A glutamate at the end of a helix, just ahead of an asparagine-proline loop, marked the site studied on an RNA-binding protein from Natrialbaceae. The binder was a 119-residue nanobody, numbered sequentially along its chain. All structures and outcomes here reflect a computational model's reading of the interface, and none was measured at the bench.

Target sequence: MRSLAVSPDDVVNAYIYTQENPGEAVLRVTPPFHGRMRARLHVYRVDDTHMTGALHIRPAELIADDVVDAYPRLEDTVETSVDETDTERLRERHADSHEQWRESAMTAIVETITLETPAGPQQVSIKRLG

Starting nanobody: QVQLVESGGGLVQPGGSLRLSCAASGFTLEDSGLYWVRQAPGKGPEWLSHMAGDSDDIKYTDSVKGRFTISRDNAKNTLYLQMNSLKPDDTAVYYCVAIPTISNPGFYWGQGTQVTVSS

The predicted pose of the binder on its target:
Amino acid sequence: MRSLAVSPDDVVNAYIYTQENPGEAVLRVTPPFHGRMRARLHVYRVDDTHMTGALHIRPAELIADDVVDAYPRLEDTVETSVDETDTERLRERHADSHEQWRESAMTAIVETITLETPAGPQQVSIKRLG
Amino acid sequence: QVQLVESGGGLVQPGGSLRLSCAASGFTLEDSGLYWVRQAPGKGPEWLSHMAGDSDDIKYTDSVKGRFTISRDNAKNTLYLQMNSLKPDDTAVYYCVAIPTISNPGFYWGQGTQVTVSS
């Protein structure tokens, strides 16, 4: 596998889901593996890779680290609110931060990753769909 | 379009009970986690409870543990908050908040329902 096509929306949505939910959202590549593959959004509760031979790529690996580290969490916004902040201002502030982060993440998809395969680690080029 | 509508608020005496409802449309609650958040007069918002997309992962803030119970009716696409042993300090506007899902990547808030606990 030399290149992996991903939708930036899929990557960002998978990351947000994984941060906010106990389930896992990944980018999934199924065999047979070729030089040009596409990873698709996959949500799971039970890991089936041992049966299918699929590869799971964590969305955090596909986004620049500084953007990942800047993810705005609702709990942090609520816990740091002063007593005089009303819920409408909290809602607006979090929505603005979340949208701004999302736009940043959409443009911060990495150009390469190291993918762990049965044949060992491979450096793979990331191609943005759409 | 995603909408959340809270209902069931009202005036209740201390020690009483209320059940809040949060009716969801435009998405399936079973696929989403939800928060209950409240804001008392003159205070900042407080998260109360979080239910993940399935009912096995439920968390409560300490101030409501043992008194409040979150539940879900998937057939009605509705989340509930059963509030028992109510205290004046529970007086607040109560909101349900849907967290991002694969098909709905944003946070969605209801309009809120007023709960007043007073003699």

Each mutant was compared with the parent sequence, meaning the best design up to that point.

The first mutant combined Gly33Ser in CDR1 with His50Ser in CDR2. Neither old residue had assignable contacts, since the starting design could not be placed reliably. Predicted affinity worsened. The mutant could not be placed either, so no contacts explained the decline.

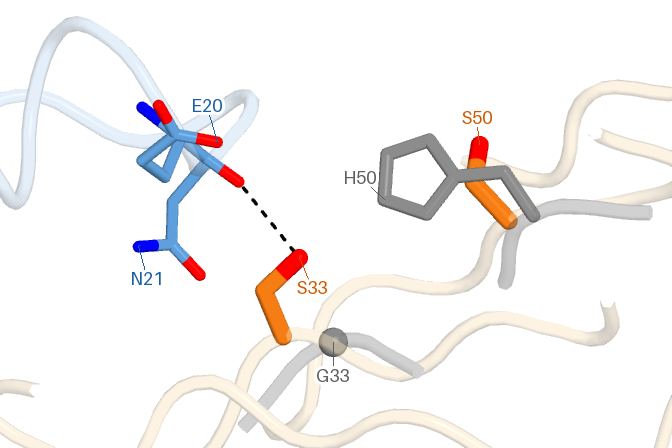
Gly33Ser and His50Ser near target Glu20 and Asn21, with old side chains gray, new ones orange and target residues blue. Here and below, any dashes link polar atoms that lie close in one sampled model; some don't hold up in repeat predictions, and the text doesn't count them.

Ser103Tyr changed CDR3, again at a residue without known contacts. With it, the model suggested, the binder might well bind more avidly. A credible pose emerged with the tyrosine against target Leu41, a strand residue whose hydrophobic side chain plausibly suited an aromatic ring. This became the parent sequence.

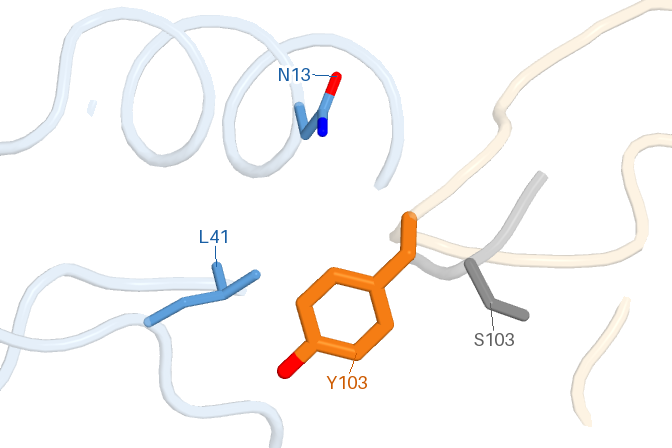
Ser103Tyr with target Asn13 and Leu41.

Gly33Ala added a methyl group where the glycine had grazed target Glu20 and Asn21. The predicted outcome was a large loss of binding. The pose became uncertain, perhaps because this arrangement of the loops left little room for a side chain.

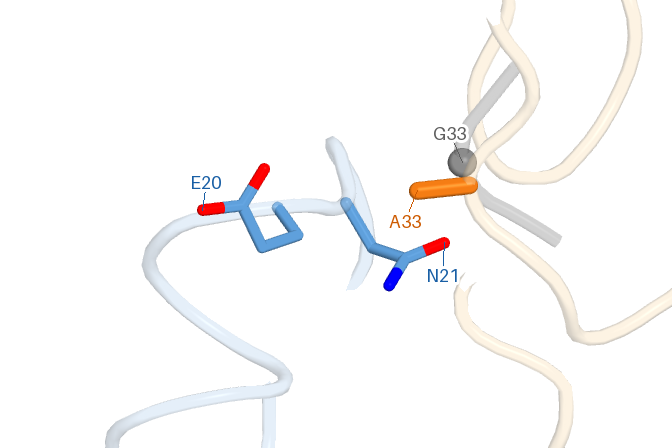
Gly33Ala with target Glu20 and Asn21.

Ala52Gly and Gly53Asn came together in CDR2. The alanine had rested on target Asn21 and Pro22, and the glycine had brushed Pro22. Relative to the parent sequence, the pair made a better predicted binder. Gly52 lay only lightly against the target, while Asn53 formed a backbone-to-backbone hydrogen bond with Asn21 and another bond to the backbone of target Gly23. Pairing with the loop's main chain may have helped, although neither substitution was isolated. Both were kept.

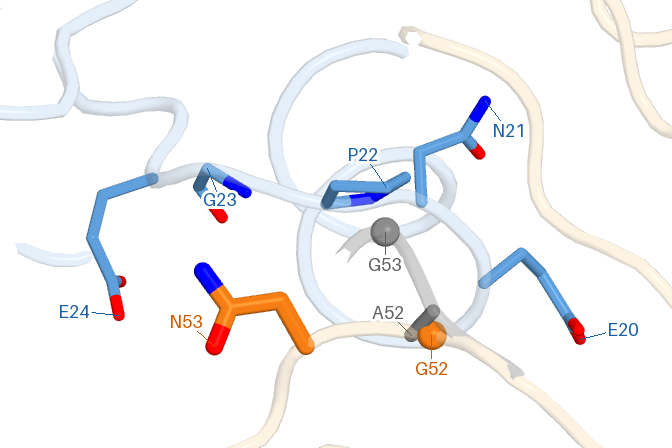
Gly53Asn and Ala52Gly, with the old binder laid onto the new pose, beside target Glu20, Asn21, Pro22, Gly23 and Glu24.

Ile102Leu and Phe107Trp altered CDR3. The isoleucine had packed against target Asn13, Tyr17 and Leu41, and the phenylalanine against target Glu20, His94 and His98. This variant's computed affinity sank far below the parent's. No dependable pose remained to show which substitution was responsible.

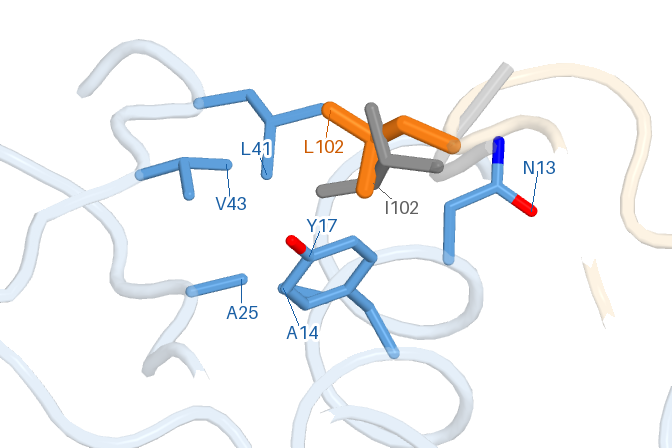
Ile102Leu with target Asn13, Tyr17, Leu41 and Val43.

Asp56Ser, at a CDR2 residue with no consistent contact, was then paired with Ile102Leu at the same Asn13, Tyr17 and Leu41 patch. Modelled affinity worsened. Ser56 also made no lasting contact, while Leu102 kept the patch, reached target Val43 and bonded to Asn13 through its backbone. Elsewhere, binder Asn53 and Ile99 lost backbone hydrogen bonds to target Asn21, and binder Glu30 lost one to target Arg45. These losses may have outweighed the gains, which included a bond from binder Gly33 to Asn21.

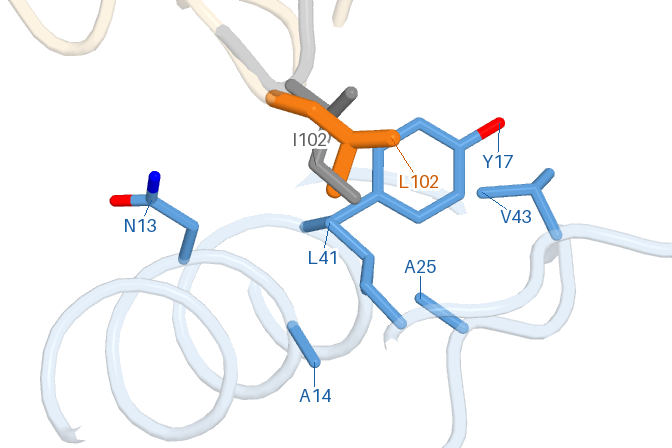
Ile102Leu beside target Asn13, Tyr17, Leu41 and Val43.

Gly33Ala, Asp57Trp and Phe107Trp formed the next mutant. Gly33 had skimmed target Glu20, Asn21 and Pro22, Asp57 in CDR2 had lacked a stable partner, and Phe107 had lain on Glu20, His94 and His98. The binder was now expected to bind more avidly. The pose shifted, placing Ala33 on Glu20, Trp57 on Glu20 and Pro22, and Trp107 among target Ile16, Tyr71, His94 and His98. Binder Asn53 gained a hydrogen bond to target Tyr17, while binder Asp31 lost a salt bridge with target Arg45. Broad indole rings suit proline and histidine surfaces, and the shift may explain why two substitutions from earlier setbacks were now accommodated. All three were carried forward, with no separate credit possible.

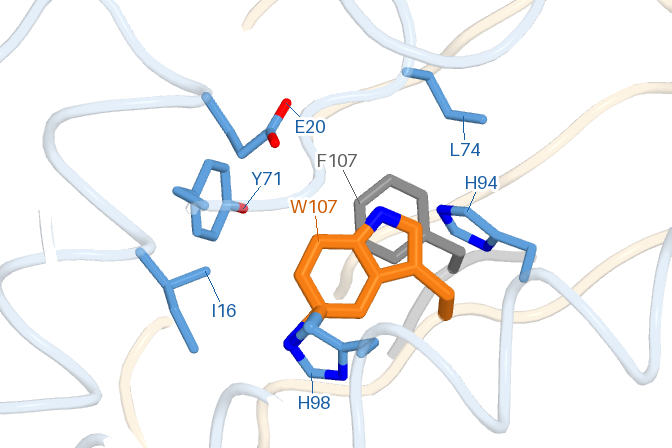
Phe107Trp with target Ile16, Glu20, Tyr71, Leu74, His94 and His98.

Ile102Leu was next tried alone. The isoleucine had contacted target Asn13, Tyr17 and Leu41, with a backbone hydrogen bond to Asn13. The computed outcome was no real change in binding. Leucine kept that bond and packed on Tyr17 and Val43, apparently trading one hydrophobic fit for another. The parent sequence was retained.

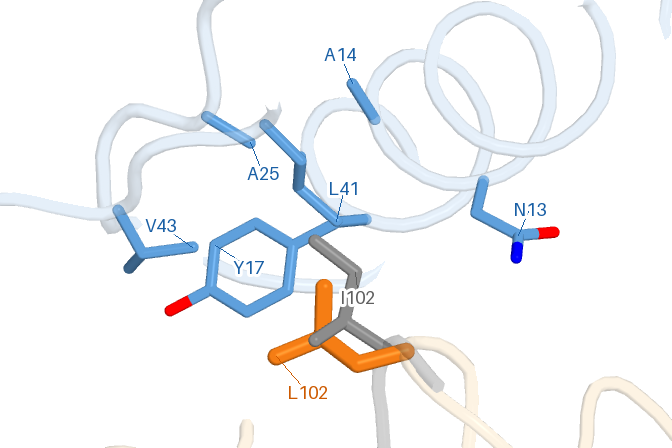
Ile102Leu among target Asn13, Tyr17, Leu41 and Val43.

Asp54Asn and Lys59Tyr in CDR2 were combined with Ile99Arg in CDR3. Asp54 had formed a salt bridge with target Arg45, Lys59 had sat near the like-charged target Arg73, and Ile99 had packed on target Glu20. Against the parent sequence, this was a far poorer predicted binder. No reliable pose was found. Losing the salt bridge or crowding Glu20 with a long arginine could have contributed, but the effects were not separable.

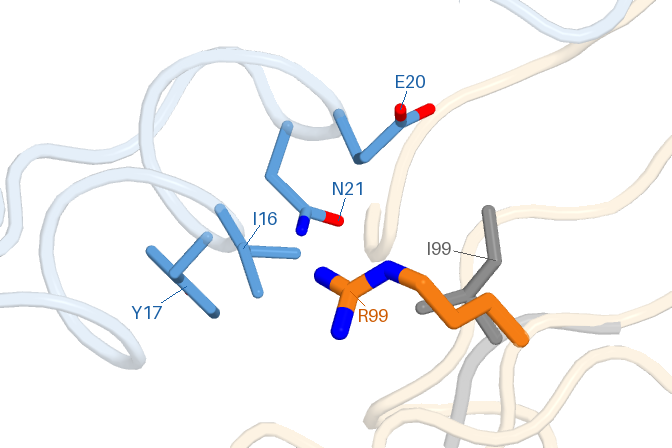
Ile99Arg with target Ile16, Tyr17, Glu20 and Asn21.

Tyr35Thr shortened a CDR1 residue that had hydrogen-bonded to target Glu20 and packed on it and on target Leu74. The variant's predicted affinity probably stayed level. Threonine touched only Leu74, but binder Gln39 in the framework gained hydrogen bonds to target Thr85 and Thr87, possibly compensating. The tyrosine was retained.

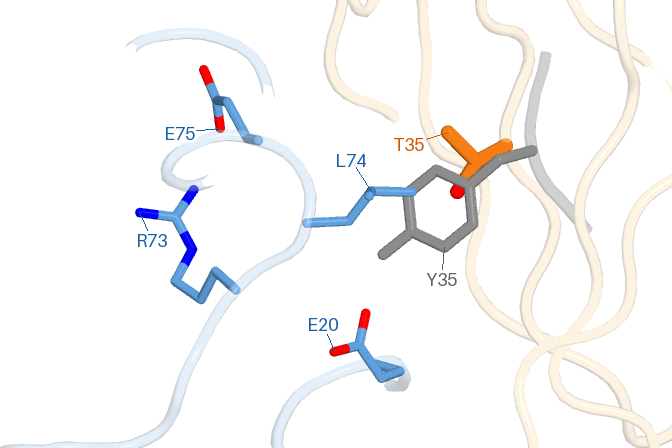
Tyr35Thr with target Glu20, Arg73, Leu74 and Glu75.

Ile102Trp enlarged the side chain that had rested on target Asn13, Tyr17 and Leu41. Computed affinity worsened. Tryptophan covered Tyr17, Leu41 and Val43 but lacked the backbone bond to Asn13, and binder Tyr103 and Pro105 lost their packing on Leu41 and Asn13, respectively. In this parent, the ring may have displaced its neighbors.

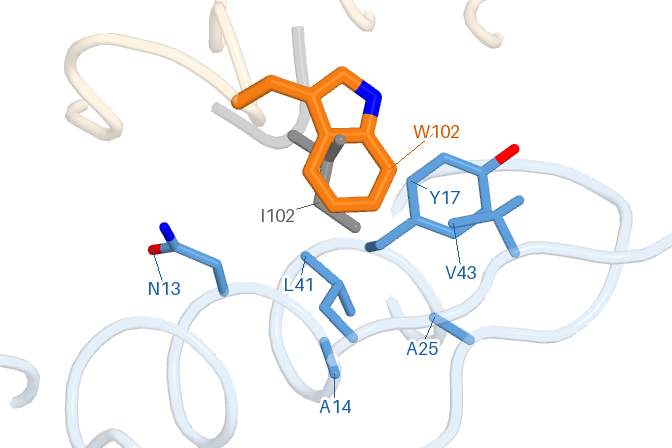
Ile102Trp with target Asn13, Tyr17, Leu41 and Val43.

Ile99Ala trimmed a CDR3 residue that had lain against target Glu20. In the prediction, the binder might well bind more avidly. Alanine still touched Glu20, while binder Tyr35 gained packing on target Glu75 and binder Gln39 on target Thr85. Binder Tyr103 left target Leu41. Less bulk beside the glutamate may have let the nanobody settle differently, and this became the parent sequence.

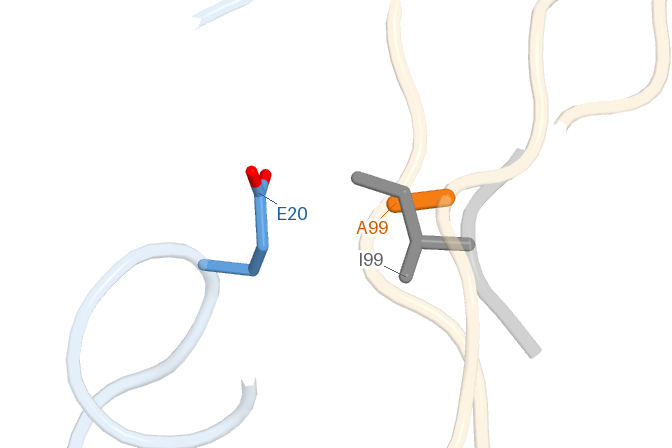
Ile99Ala with target Glu20.

Tyr35Asn came with Ala99Asp. The tyrosine had hydrogen-bonded to target Glu20 and Glu75 and packed on Leu74 and Glu75, while the alanine had touched Glu20. The modelled outcome was a large loss of binding. Asn35 reached only Leu74, Asp99 placed a negative charge beside Glu20, and binder His50 and Trp47 lost hydrogen bonds to target Glu20 and Glu79, respectively. Repulsion was a likely cause, since shortening position 35 had been tolerated earlier, though this mutant did not isolate it.

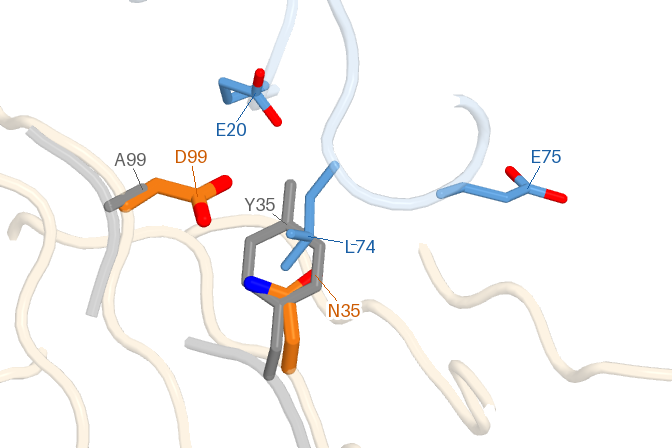
Tyr35Asn and Ala99Asp with target Glu20, Leu74 and Glu75.

Ser32Thr in CDR1 was paired with Ile102Trp. The serine had grazed target Asn21, and the isoleucine had packed on target Tyr17 and Leu41. Relative to the parent sequence, this was an equivalent predicted binder. Thr32 stayed peripheral, while Trp102 added target Val43 and this time made the backbone bond to Asn13. Tolerance of the ring apparently depended on its surroundings. Neither substitution was kept.

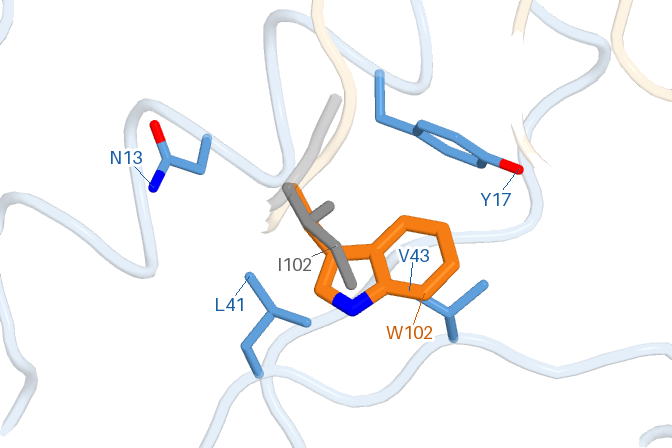
Ile102Trp beside target Asn13, Tyr17, Leu41 and Val43.

Asp54Glu, Val97Leu and Ile102Gly were made together. Asp54 had touched target Pro22 and formed a salt bridge with Arg45, Val97 in CDR3 had packed on target Leu74, and Ile102 on Tyr17 and Leu41. The variant's predicted affinity probably fell below the parent's. Glu54 and Leu97 preserved their contacts, whereas Gly102 only brushed target Asn13. Uncovering the hydrophobic patch was a plausible cause, though not tested alone.

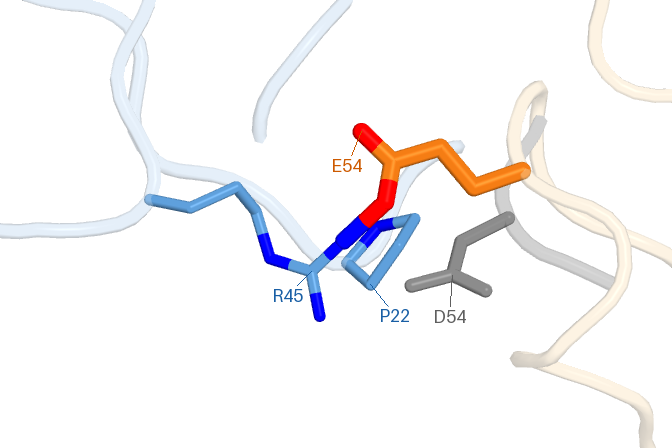
Asp54Glu with target Pro22 and Arg45.

The best design carried Gly33Ala, Ala52Gly, Gly53Asn, Asp57Trp, Ile99Ala, Ser103Tyr and Phe107Trp. It was predicted to bind far better than the start, with a confidently modelled interface.

Final nanobody: QVQLVESGGGLVQPGGSLRLSCAASGFTLEDSALYWVRQAPGKGPEWLSHMGNDSDWIKYTDSVKGRFTISRDNAKNTLYLQMNSLKPDDTAVYYCVAAPTIYNPGWYWGQGTQVTVSS

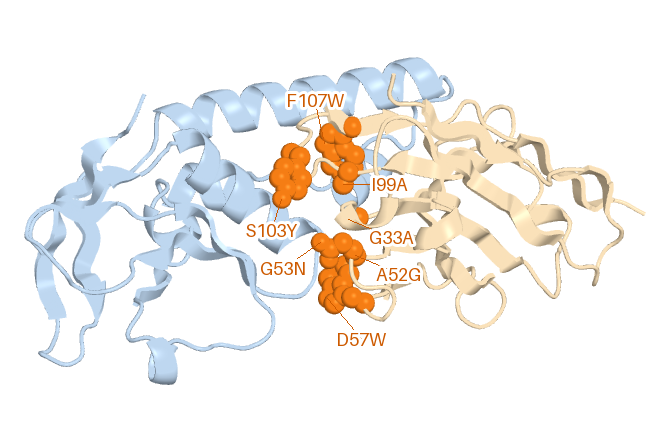
The final complex, with the target pale blue, the binder pale orange and side chains that differ from the start as orange spheres.

The predictions favored surrounding target Glu20 with small side chains at binder positions 33 and 99, hydrogen bonds from binder Tyr35 and His50, and tryptophans at 57 and 107 that also covered target Pro22 and the His94 and His98 pair, respectively. Binder Tyr35 was replaceable by threonine in one parent. The models also favored asparagine at 53 against target Tyr17 and Asn21, an acid at 54 facing target Arg45, and an aliphatic residue at 102 over target Tyr17 and Leu41. Tyrosine at 103 helped a pose emerge, though its contact did not persist. The binder's framework residues Gln39, Pro45, Trp47, Tyr95 and Trp109 extended the interface along the target from Glu75 to Arg91. The predictions argued against charged residues at 99, removing the acid at 54 and stripping the side chain from 102, although each was seen only in combination, and extra bulk at 102 brought no gain.